The target is a DUF2283 domain-containing protein from Thermosediminibacteraceae.

Target sequence: MICTKVRIPKEALAYDYDRKYDILNIFIDKPDPATSEEIYYGVYIFIDELADTIIGASILDYSKRDKEFLKKILPFEVDFDYVDSKIIN

Starting antibody Fv, numbered sequentially along each chain: VH: QVQLVQSGAEVKKPGASVKVSCKASGYTFTYYGMSWVRQAPGQGLEWMGWINPDSGKTSYNQKLQGRVTMTTDTSTSTAYMELRSLRSDDTAVYYCARDRYFFYSGFKYWGQGTLVTVSS VL: DIVMTQSPDSLAVSLGERATINCKSSQSLLIEELRKNGLTWYQQKPGQPPKLLIYWGSKRFSGVPDRFSGSGSGTDFTLTISSLQAEDVAVYYCQSVKEDPYTFGQGTKLEIK

Predicted complex (target, then binder):
Amino acid sequence: MICTKVRIPKEALAYDYDRKYDILNIFIDKPDPATSEEIYYGVYIFIDELADTIIGASILDYSKRDKEFLKKILPFEVDFDYVDSKIIN
Amino acid sequence: QVQLVQSGAEVKKPGASVKVSCKASGYTFTYYGMSWVRQAPGQGLEWMGWINPDSGKTSYNQKLQGRVTMTTDTSTSTAYMELRSLRSDDTAVYYCARDRYFFYSGFKYWGQGTLVTVSS
Amino acid sequence: DIVMTQSPDSLAVSLGERATINCKSSQSLLIEELRKNGLTWYQQKPGQPPKLLIYWGSKRFSGVPDRFSGSGSGTDFTLTISSLQAEDVAVYYCQSVKEDPYTFGQGTKLEIK
Repeated sequence: MICTKVRIPKEALAYDYDRKYDILNIFIDKPDPATSEEIYYGVYIFIDELADTIIGASILDYSKRDKEFLKKILPFEVDFDYVDSKIIN
Repeated sequence: QVQLVQSGAEVKKPGASVKVSCKASGYTFTYYGMSWVRQAPGQGLEWMGWINPDSGKTSYNQKLQGRVTMTTDTSTSTAYMELRSLRSDDTAVYYCARDRYFFYSGFKYWGQGTLVTVSS
Repeated sequence: DIVMTQSPDSLAVSLGERATINCKSSQSLLIEELRKNGLTWYQQKPGQPPKLLIYWGSKRFSGVPDRFSGSGSGTDFTLTISSLQAEDVAVYYCQSVKEDPYTFGQGTKLEIK
């Protein structure tokens, strides 16, 4: 697969984990305006509609997901080891 | 407001080189790749290659026979495409086009196009 | 390289009628992990760059009128305009975006009959 991922640095990502519903939210920029795209079942990318740029993501059923699979389908890099150790725990 | 503004039209002789610029604004330049596409008069679209502005990595259409070089200047948010050893069938409008937020989804933003005419 | 073949090369359709443009790829455009097709449709009017209409084979880009639809999977794709409007006169291109080179079809010129 020879497609360029978006090169948003990991330091630009902010995280929120909704423990009640098992949802990982990822924030890159404040959206205005925003739309959502379901790129895979329960995996959403949020877009600045005017700039056509990624502003965030939501991953439903986060604890049940294969993180290596998430790395393959997400359009930007995420340090899931960091998320699991610092955000979830 | 996303904009891709290209350099002006060029007239060249066979064997010369041309370098077209594409200045980007309205987004973080290094986050998104840039492709170049050309269109000969009355003809279809031909993808020429792309560049990752962060790493400088490129991939070129091999039909161009190694005559193309793509570069960027991140300090000015500008992409460049140089085509060498010009031939008359290189006469075309040359476009820069920014990758979308997600791979496999084509190009939303295009430059206005740069006409390059190659004639004796 | 993936070869993209459109048919017909040109067509004329009466206002308000359905226009159908076909695109065939030499290889499957399915991206298995995502269950999406790497196929994009564009509209191009004279003197303008191409305008994005449809991505993933069937997903309409924001702001594109809902008379435009894309269908198909794998190697066979169709762009449909359900009720042709005067402003839809253009050349339409499909493009493979599965892998480089990201080749275009040869284009289909759409005219009002």

All structures and binding effects here are computed predictions, not measurements.

## Heavy 100 and 101

What do heavy Arg100→Lys and Tyr101→Asn do in CDR-H3? Predicted binding is greatly reduced. Arg100 forms a salt bridge with target Asp52, while Tyr101 hydrogen-bonds to target Glu37 and lies against Ile47 and Ile54. The variant cannot be placed reliably, so its contacts are unknown, and the starting design remains the current lead.

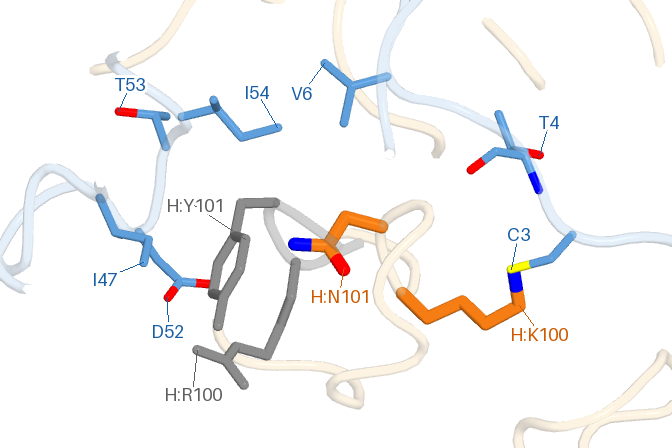
Heavy Arg100→Lys and Tyr101→Asn on the earlier pose near target Asp52 and Ile54, with old side chains gray, new ones orange and target residues blue. In every panel, a dashed line is a polar contact in that particular model; the text goes by what most predictions agree on, which may be fewer bonds.

## Heavy 31 and 57

How do heavy Tyr31→Trp in CDR-H1 and Lys57→Glu in CDR-H2 fare? Computed binding goes up, and both are kept. Trp31 preserves the backbone hydrogen bond to target Arg7 and the packing on Ile8 and Pro9, while its larger ring also reaches Ala12 and Ile28. Glu57 only grazes the target, though removing a positive charge near target Arg7 may help too.

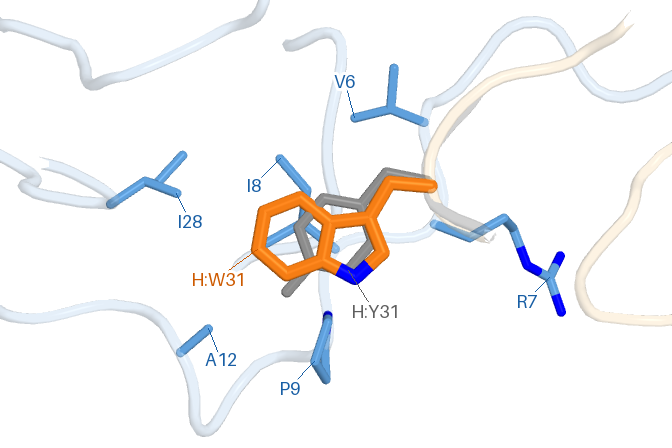
Heavy Tyr31→Trp beside target Arg7, Ile8, Pro9, Ala12 and Ile28.

## Heavy 52 and light 34

What follows from heavy Asn52→Tyr and, in CDR-L1, light Leu34→Tyr? The pair is predicted to stabilize the complex and joins the current lead. Heavy Tyr52 retains the contact with target Arg7 and adds hydrogen bonds to the Cys3 and Lys5 backbone. Light Tyr34 still touches target Ile73, now also bonding to its backbone and reaching Ile39. Either could contribute, since tyrosine offers both a packing surface and a hydroxyl.

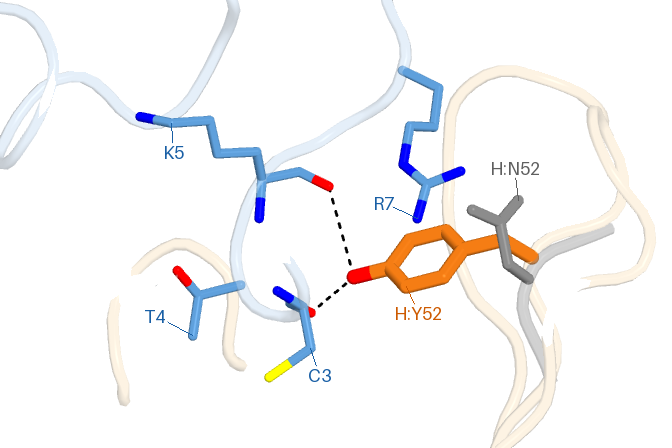
Heavy Asn52→Tyr beside target Cys3, Lys5 and Arg7.

## Heavy 26 and 27, light 61

What about heavy Gly26→Asn and Tyr27→His with light Phe61→Leu? This variant ranks far worse and is dropped. The original residues only brush target Ala51, Thr53 and Asp52, respectively, and their replacements make no lasting contact. The pose shifts, and heavy Trp31 and Tyr32 lose some packing, suggesting that these peripheral positions support the loops' shape.

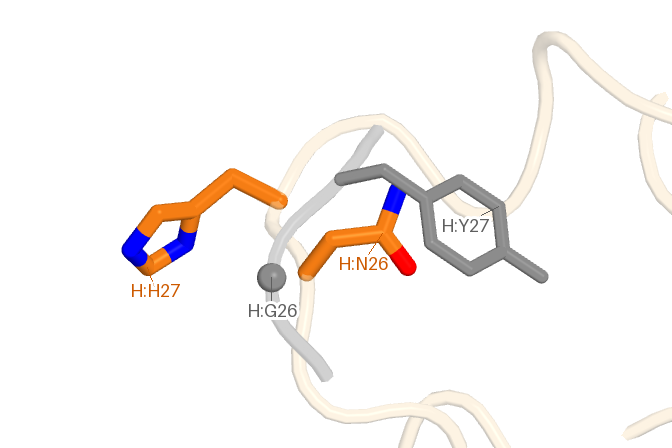
Heavy Gly26→Asn and Tyr27→His, with the old binder laid onto the new pose and no target residue close enough to draw.

## Heavy 109 and light 35

How does the complex respond to heavy Tyr109→Thr and light Arg35→Glu? Predicted binding is improved, and both carry forward. Heavy 109 gives up a hydrogen bond to the target Leu50 backbone, and light 35 a faint contact with Tyr40. Neither new residue engages the target, so the benefit may be indirect: heavy Tyr101 moves from target Thr4 onto Glu37, Ile47 and Asp52.

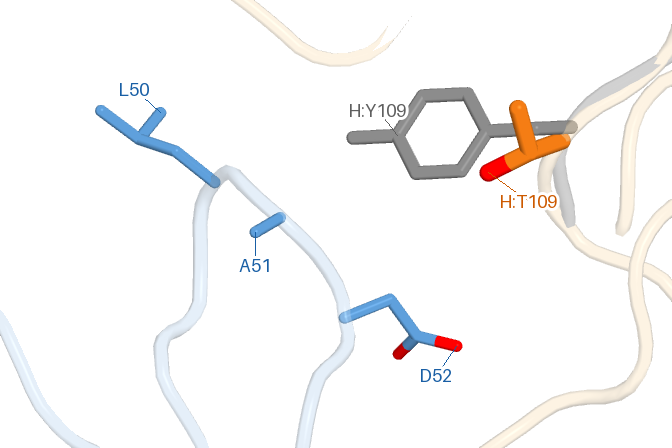
Heavy Tyr109→Thr near target Leu50, Ala51 and Asp52.

## Heavy 54 and 103

Where do heavy Asp54→Tyr and Phe103→Gly leave the design? Computed binding goes down, so neither is kept. Tyr54 still touches target Arg7 but cannot form aspartate's salt bridge, a plausible cost. Gly103 exchanges packing on target Thr4 for a backbone hydrogen bond with Cys3.

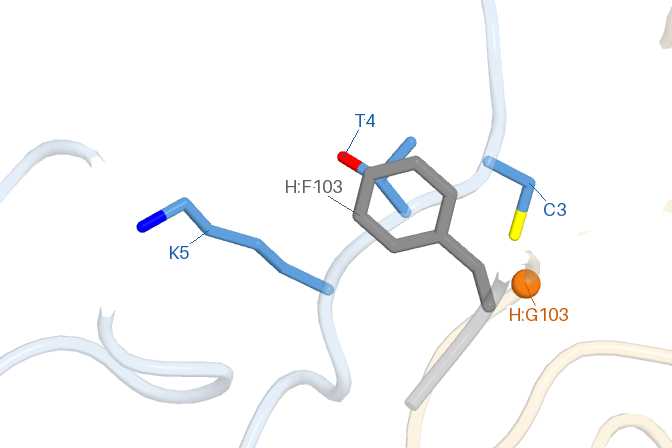
Heavy Phe103→Gly beside target Cys3, Thr4 and Lys5.

## Heavy 103 and light 36

What happens with heavy Phe103→Arg and light Lys36→Leu? Predicted binding is essentially unchanged, and the current lead stays. Arg103 maintains the packing on target Thr4 and bonds to the Cys3 backbone, while light 36 loses touch with target Ile39. Gain and loss may cancel.

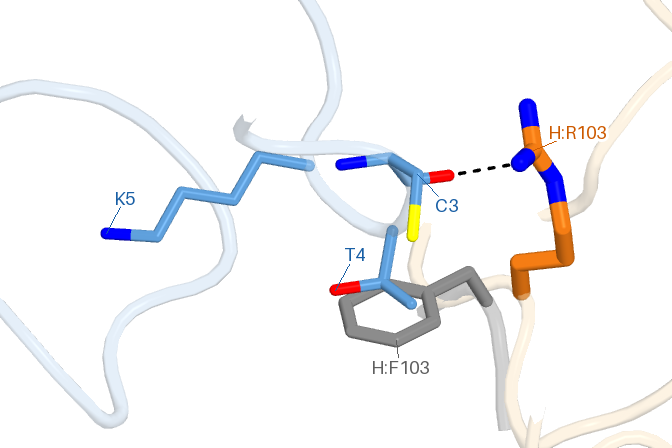
Heavy Phe103→Arg beside target Cys3, Thr4 and Lys5.

## Heavy 31, 32 and 101

What is the effect of heavy Trp31→Val, Tyr32→Leu and Tyr101→His? They are predicted to destabilize the complex severely and are discarded. Val31 leaves the patch around target Ile8, Leu32 loses Val6, Thr53 and the bond to the Ile54 backbone, and His101 retains only Glu37. The pose shifts, probably because three large rings shrink at once.

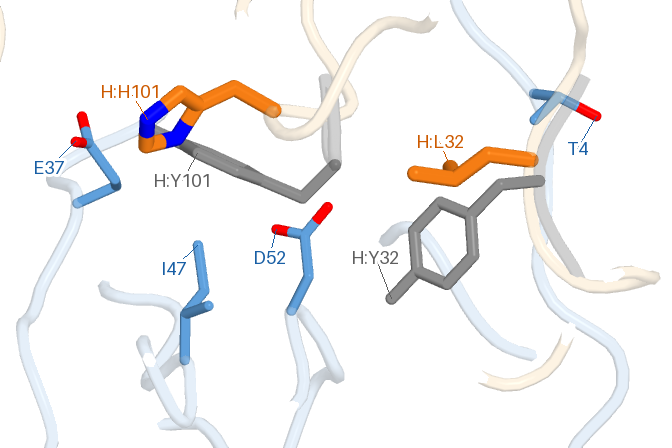
Heavy Tyr101→His and Tyr32→Leu near target Glu37, Ile47 and Asp52, with the old binder laid onto the new pose.

## Heavy 50 and 101

How do heavy Trp50→Thr and Tyr101→Phe compare with the current lead? They rank about the same and are not adopted. Neither residue at heavy 50 holds a steady contact here. Phe101 leaves target Glu37, Ile47, Asp52 and Ile54 for Thr4, suggesting that the hydroxyl is dispensable if the ring finds other packing.

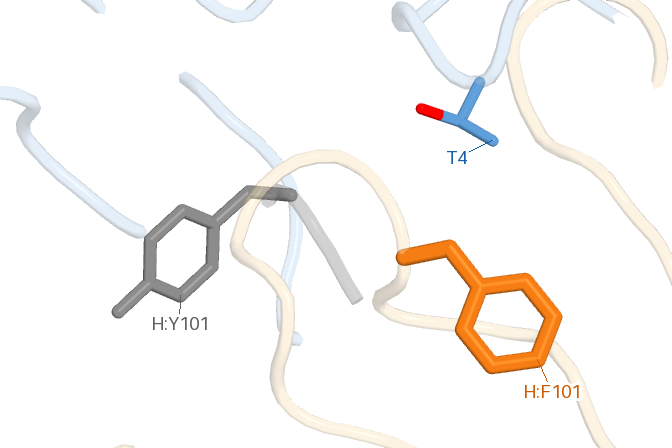
Heavy Tyr101→Phe near target Thr4, with the old binder laid onto the new pose.

## Heavy 31 and 103

What comes of heavy Trp31→Tyr with Phe103→Gly? The variant ranks worse and is set aside. Tyr31 gains a hydrogen bond to target Asp29 but loses packing on Arg7, Ala12 and Ile28, while Gly103 swaps packing on Thr4 for a backbone bond. The polar gain may not repay the lost nonpolar coverage.

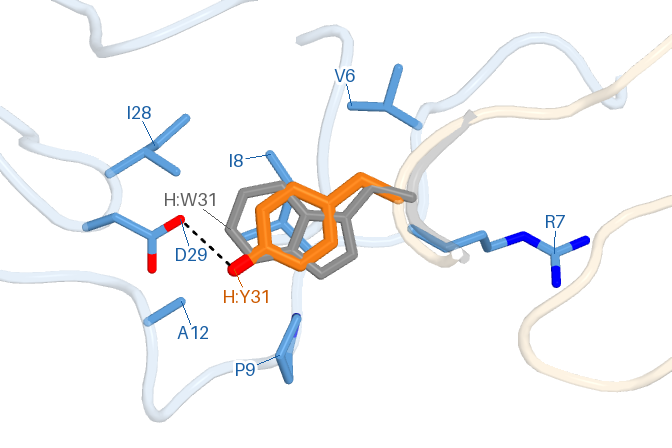
Heavy Trp31→Tyr near target Ile8, Ala12, Ile28 and Asp29.

## Heavy 52 and 101

What do heavy Tyr52→Asn and Tyr101→Asp bring? Predicted binding is reduced, and both are rejected. The pose shifts, with Asn52 moving from target Thr4 and Arg7 to Val6, and Asp101 barely reaching Lys5. A carboxylate probably suits Tyr101's former site poorly, among the target's isoleucines and acidic Glu37 and Asp52.

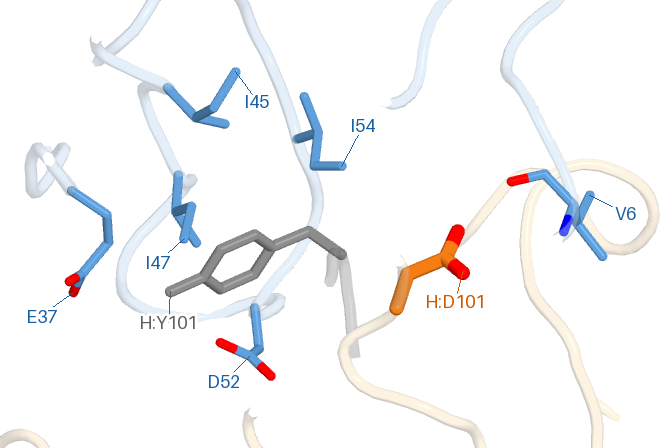
Heavy Tyr101→Asp with target Glu37, Ile47, Asp52 and Ile54.

## Heavy 52 and 102

What changes with heavy Tyr52→Met and Phe102→Tyr? Computed binding holds level, so the current lead stands. Met52 keeps target Arg7 but loses Thr4. Tyr102 rests on target Ile54 and Pro75, where phenylalanine only skims Ile73 and Pro75, perhaps offsetting that loss.

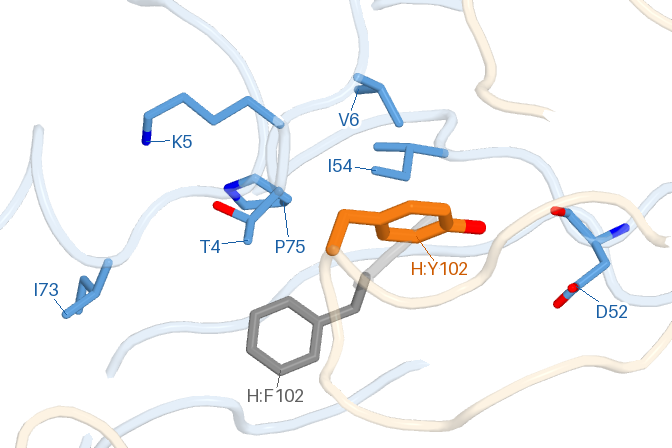
Heavy Phe102→Tyr near target Ile54, Ile73 and Pro75.

## Heavy 52 and light 34 again

How about heavy Tyr52→His with light Tyr34→Lys? The ranking hardly moves, and neither is retained. His52 also keeps target Arg7 without Thr4, while light Lys34 trades its hold on target Ile73 for a bond to the Lys72 backbone. Both positions seem to accept other ways of touching the same region.

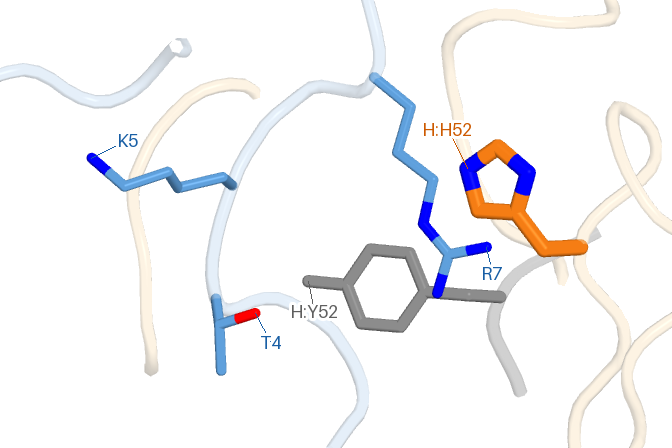
Heavy Tyr52→His beside target Thr4, Lys5 and Arg7.

## Heavy 52, 98 and 101

What results from heavy Tyr52→Ser, Arg98→His and Tyr101→Met? They are predicted to destabilize the complex and go no further. Ser52 scarcely reaches target Arg7, His98 touches Asp52 but loses arginine's bonds to the Ala51 and Asp52 backbone, and Met101 leaves the isoleucine patch. The pose shifts, and any of these losses could be responsible.

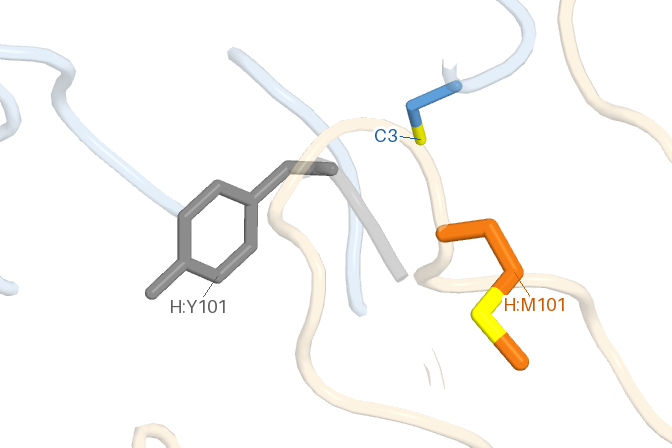
Heavy Tyr101→Met near target Cys3, with the old binder laid onto the new pose.

## Heavy 33, 102 and 103

How do heavy Gly33→Ala, Phe102→Leu and Phe103→Gly fare together? Computed binding goes up, making this variant the current lead. Ala33 adds a contact with target Thr4, Leu102 fits against Cys3, Lys5 and Pro75 in place of phenylalanine's glancing contacts, and Gly103 bonds backbone to backbone with Thr4. Smaller CDR-H3 side chains may let the target's N-terminal segment settle closer. Gly103 also appears in two variants that rank worse, so context seems to matter.

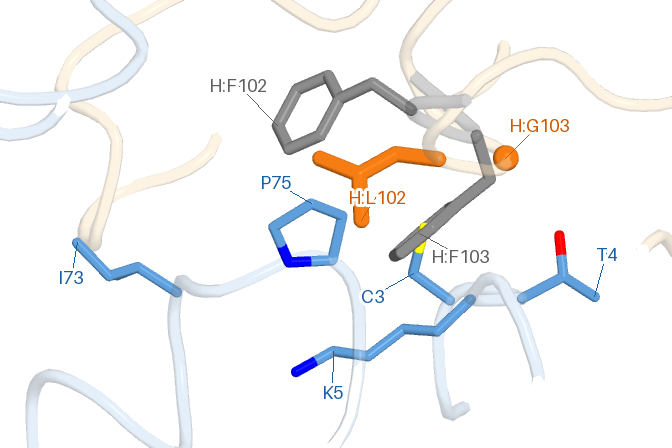
Heavy Phe102→Leu and Phe103→Gly beside target Cys3, Thr4, Lys5 and Pro75.

## Heavy 101 and light 36

What do heavy Tyr101→Lys and light Lys36→Arg do? The pair ranks worse and is left behind. Tyr101 now bonds to target Glu37 and covers Ile39, Ile45, Ile47 and Pro75, whereas Lys101 turns toward residues 3–6. Light Arg36 exchanges packing on target Ile39 for bonds to the Glu38 and Ile39 backbone, apparently too little to make up for the missing ring.

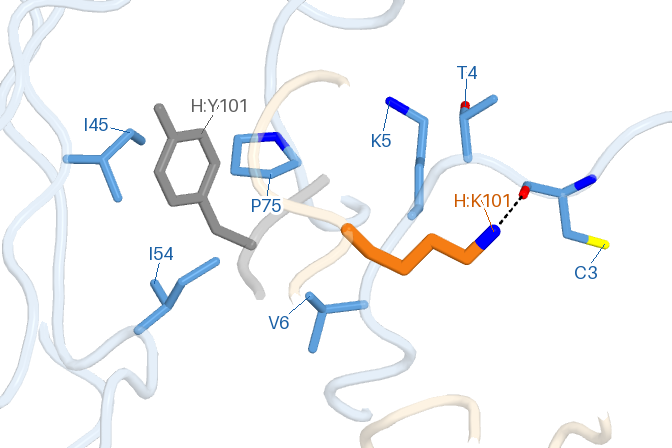
Heavy Tyr101→Lys with target Cys3, Thr4, Lys5, Val6 and Ile45.

## Heavy 31 and 50

What follows from heavy Trp31→Met and Trp50→Gln? Predicted binding is sharply reduced, and both are discarded. Met31 keeps the backbone bond to target Arg7 but loses Pro9 and Ala12. Trp50 touches target Thr4 in the current lead and Gln50 does not, while heavy Ala33 and Tyr52 also lose Thr4. This may explain why replacing Trp50 seemed harmless earlier, when it had no steady contact.

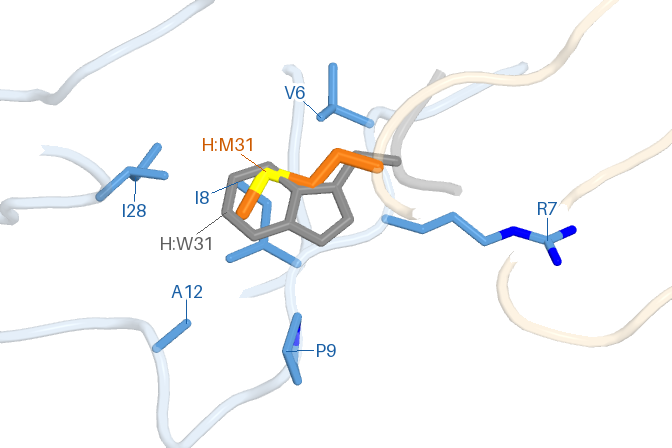
Heavy Trp31→Met beside target Arg7, Ile8, Pro9, Ala12 and Ile28.

## The resulting design

The best design carries heavy Tyr31→Trp, Gly33→Ala, Asn52→Tyr, Lys57→Glu, Phe102→Leu, Phe103→Gly and Tyr109→Thr, plus light Leu34→Tyr and Arg35→Glu. It ranks far better than the start, and its interface is predicted with confidence.

Final sequences: VH: QVQLVQSGAEVKKPGASVKVSCKASGYTFTWYAMSWVRQAPGQGLEWMGWIYPDSGETSYNQKLQGRVTMTTDTSTSTAYMELRSLRSDDTAVYYCARDRYLGYSGFKTWGQGTLVTVSS VL: DIVMTQSPDSLAVSLGERATINCKSSQSLLIEEYEKNGLTWYQQKPGQPPKLLIYWGSKRFSGVPDRFSGSGSGTDFTLTISSLQAEDVAVYYCQSVKEDPYTFGQGTKLEIK

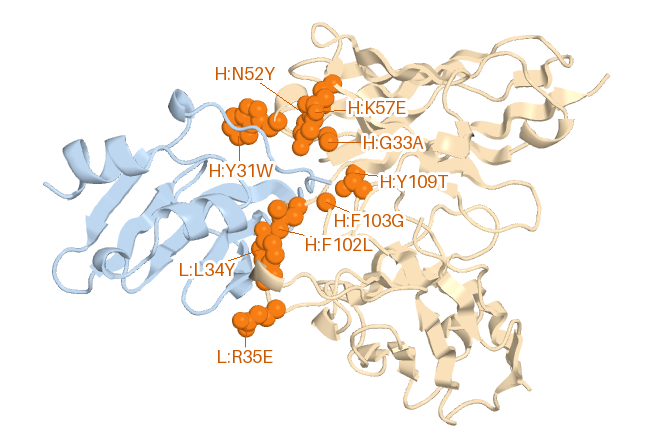
The final complex, with the target pale blue, the binder pale orange and side chains that differ from the start as orange spheres.

Although no substitution is tested alone, the predictions favor a close grip on the target's N-terminal segment. Heavy Trp31 covers the nonpolar patch at target Ile8, Pro9, Ala12 and Ile28, with heavy Tyr32 alongside on Val6. Heavy Ala33, Trp50, Tyr52, Leu102 and Gly103 together enclose target residues 3–5, combining packing with backbone hydrogen bonds.

They also favor complementary charges: acidic heavy Asp54 and Glu57 at target Arg7, and basic heavy Arg98 and Arg100 at target Asp52. Heavy 101 does best with tyrosine or phenylalanine, the final Tyr101 covering the target's isoleucines beside Glu37. Light 34 accepts tyrosine or lysine bonding to the backbone near target Ile73.

The modelled results argue against shrinking heavy Trp31, putting small polar or charged residues at heavy 101, removing the charged partners of target Arg7 and Asp52, or disturbing heavy 26 and 27 and light 61 together.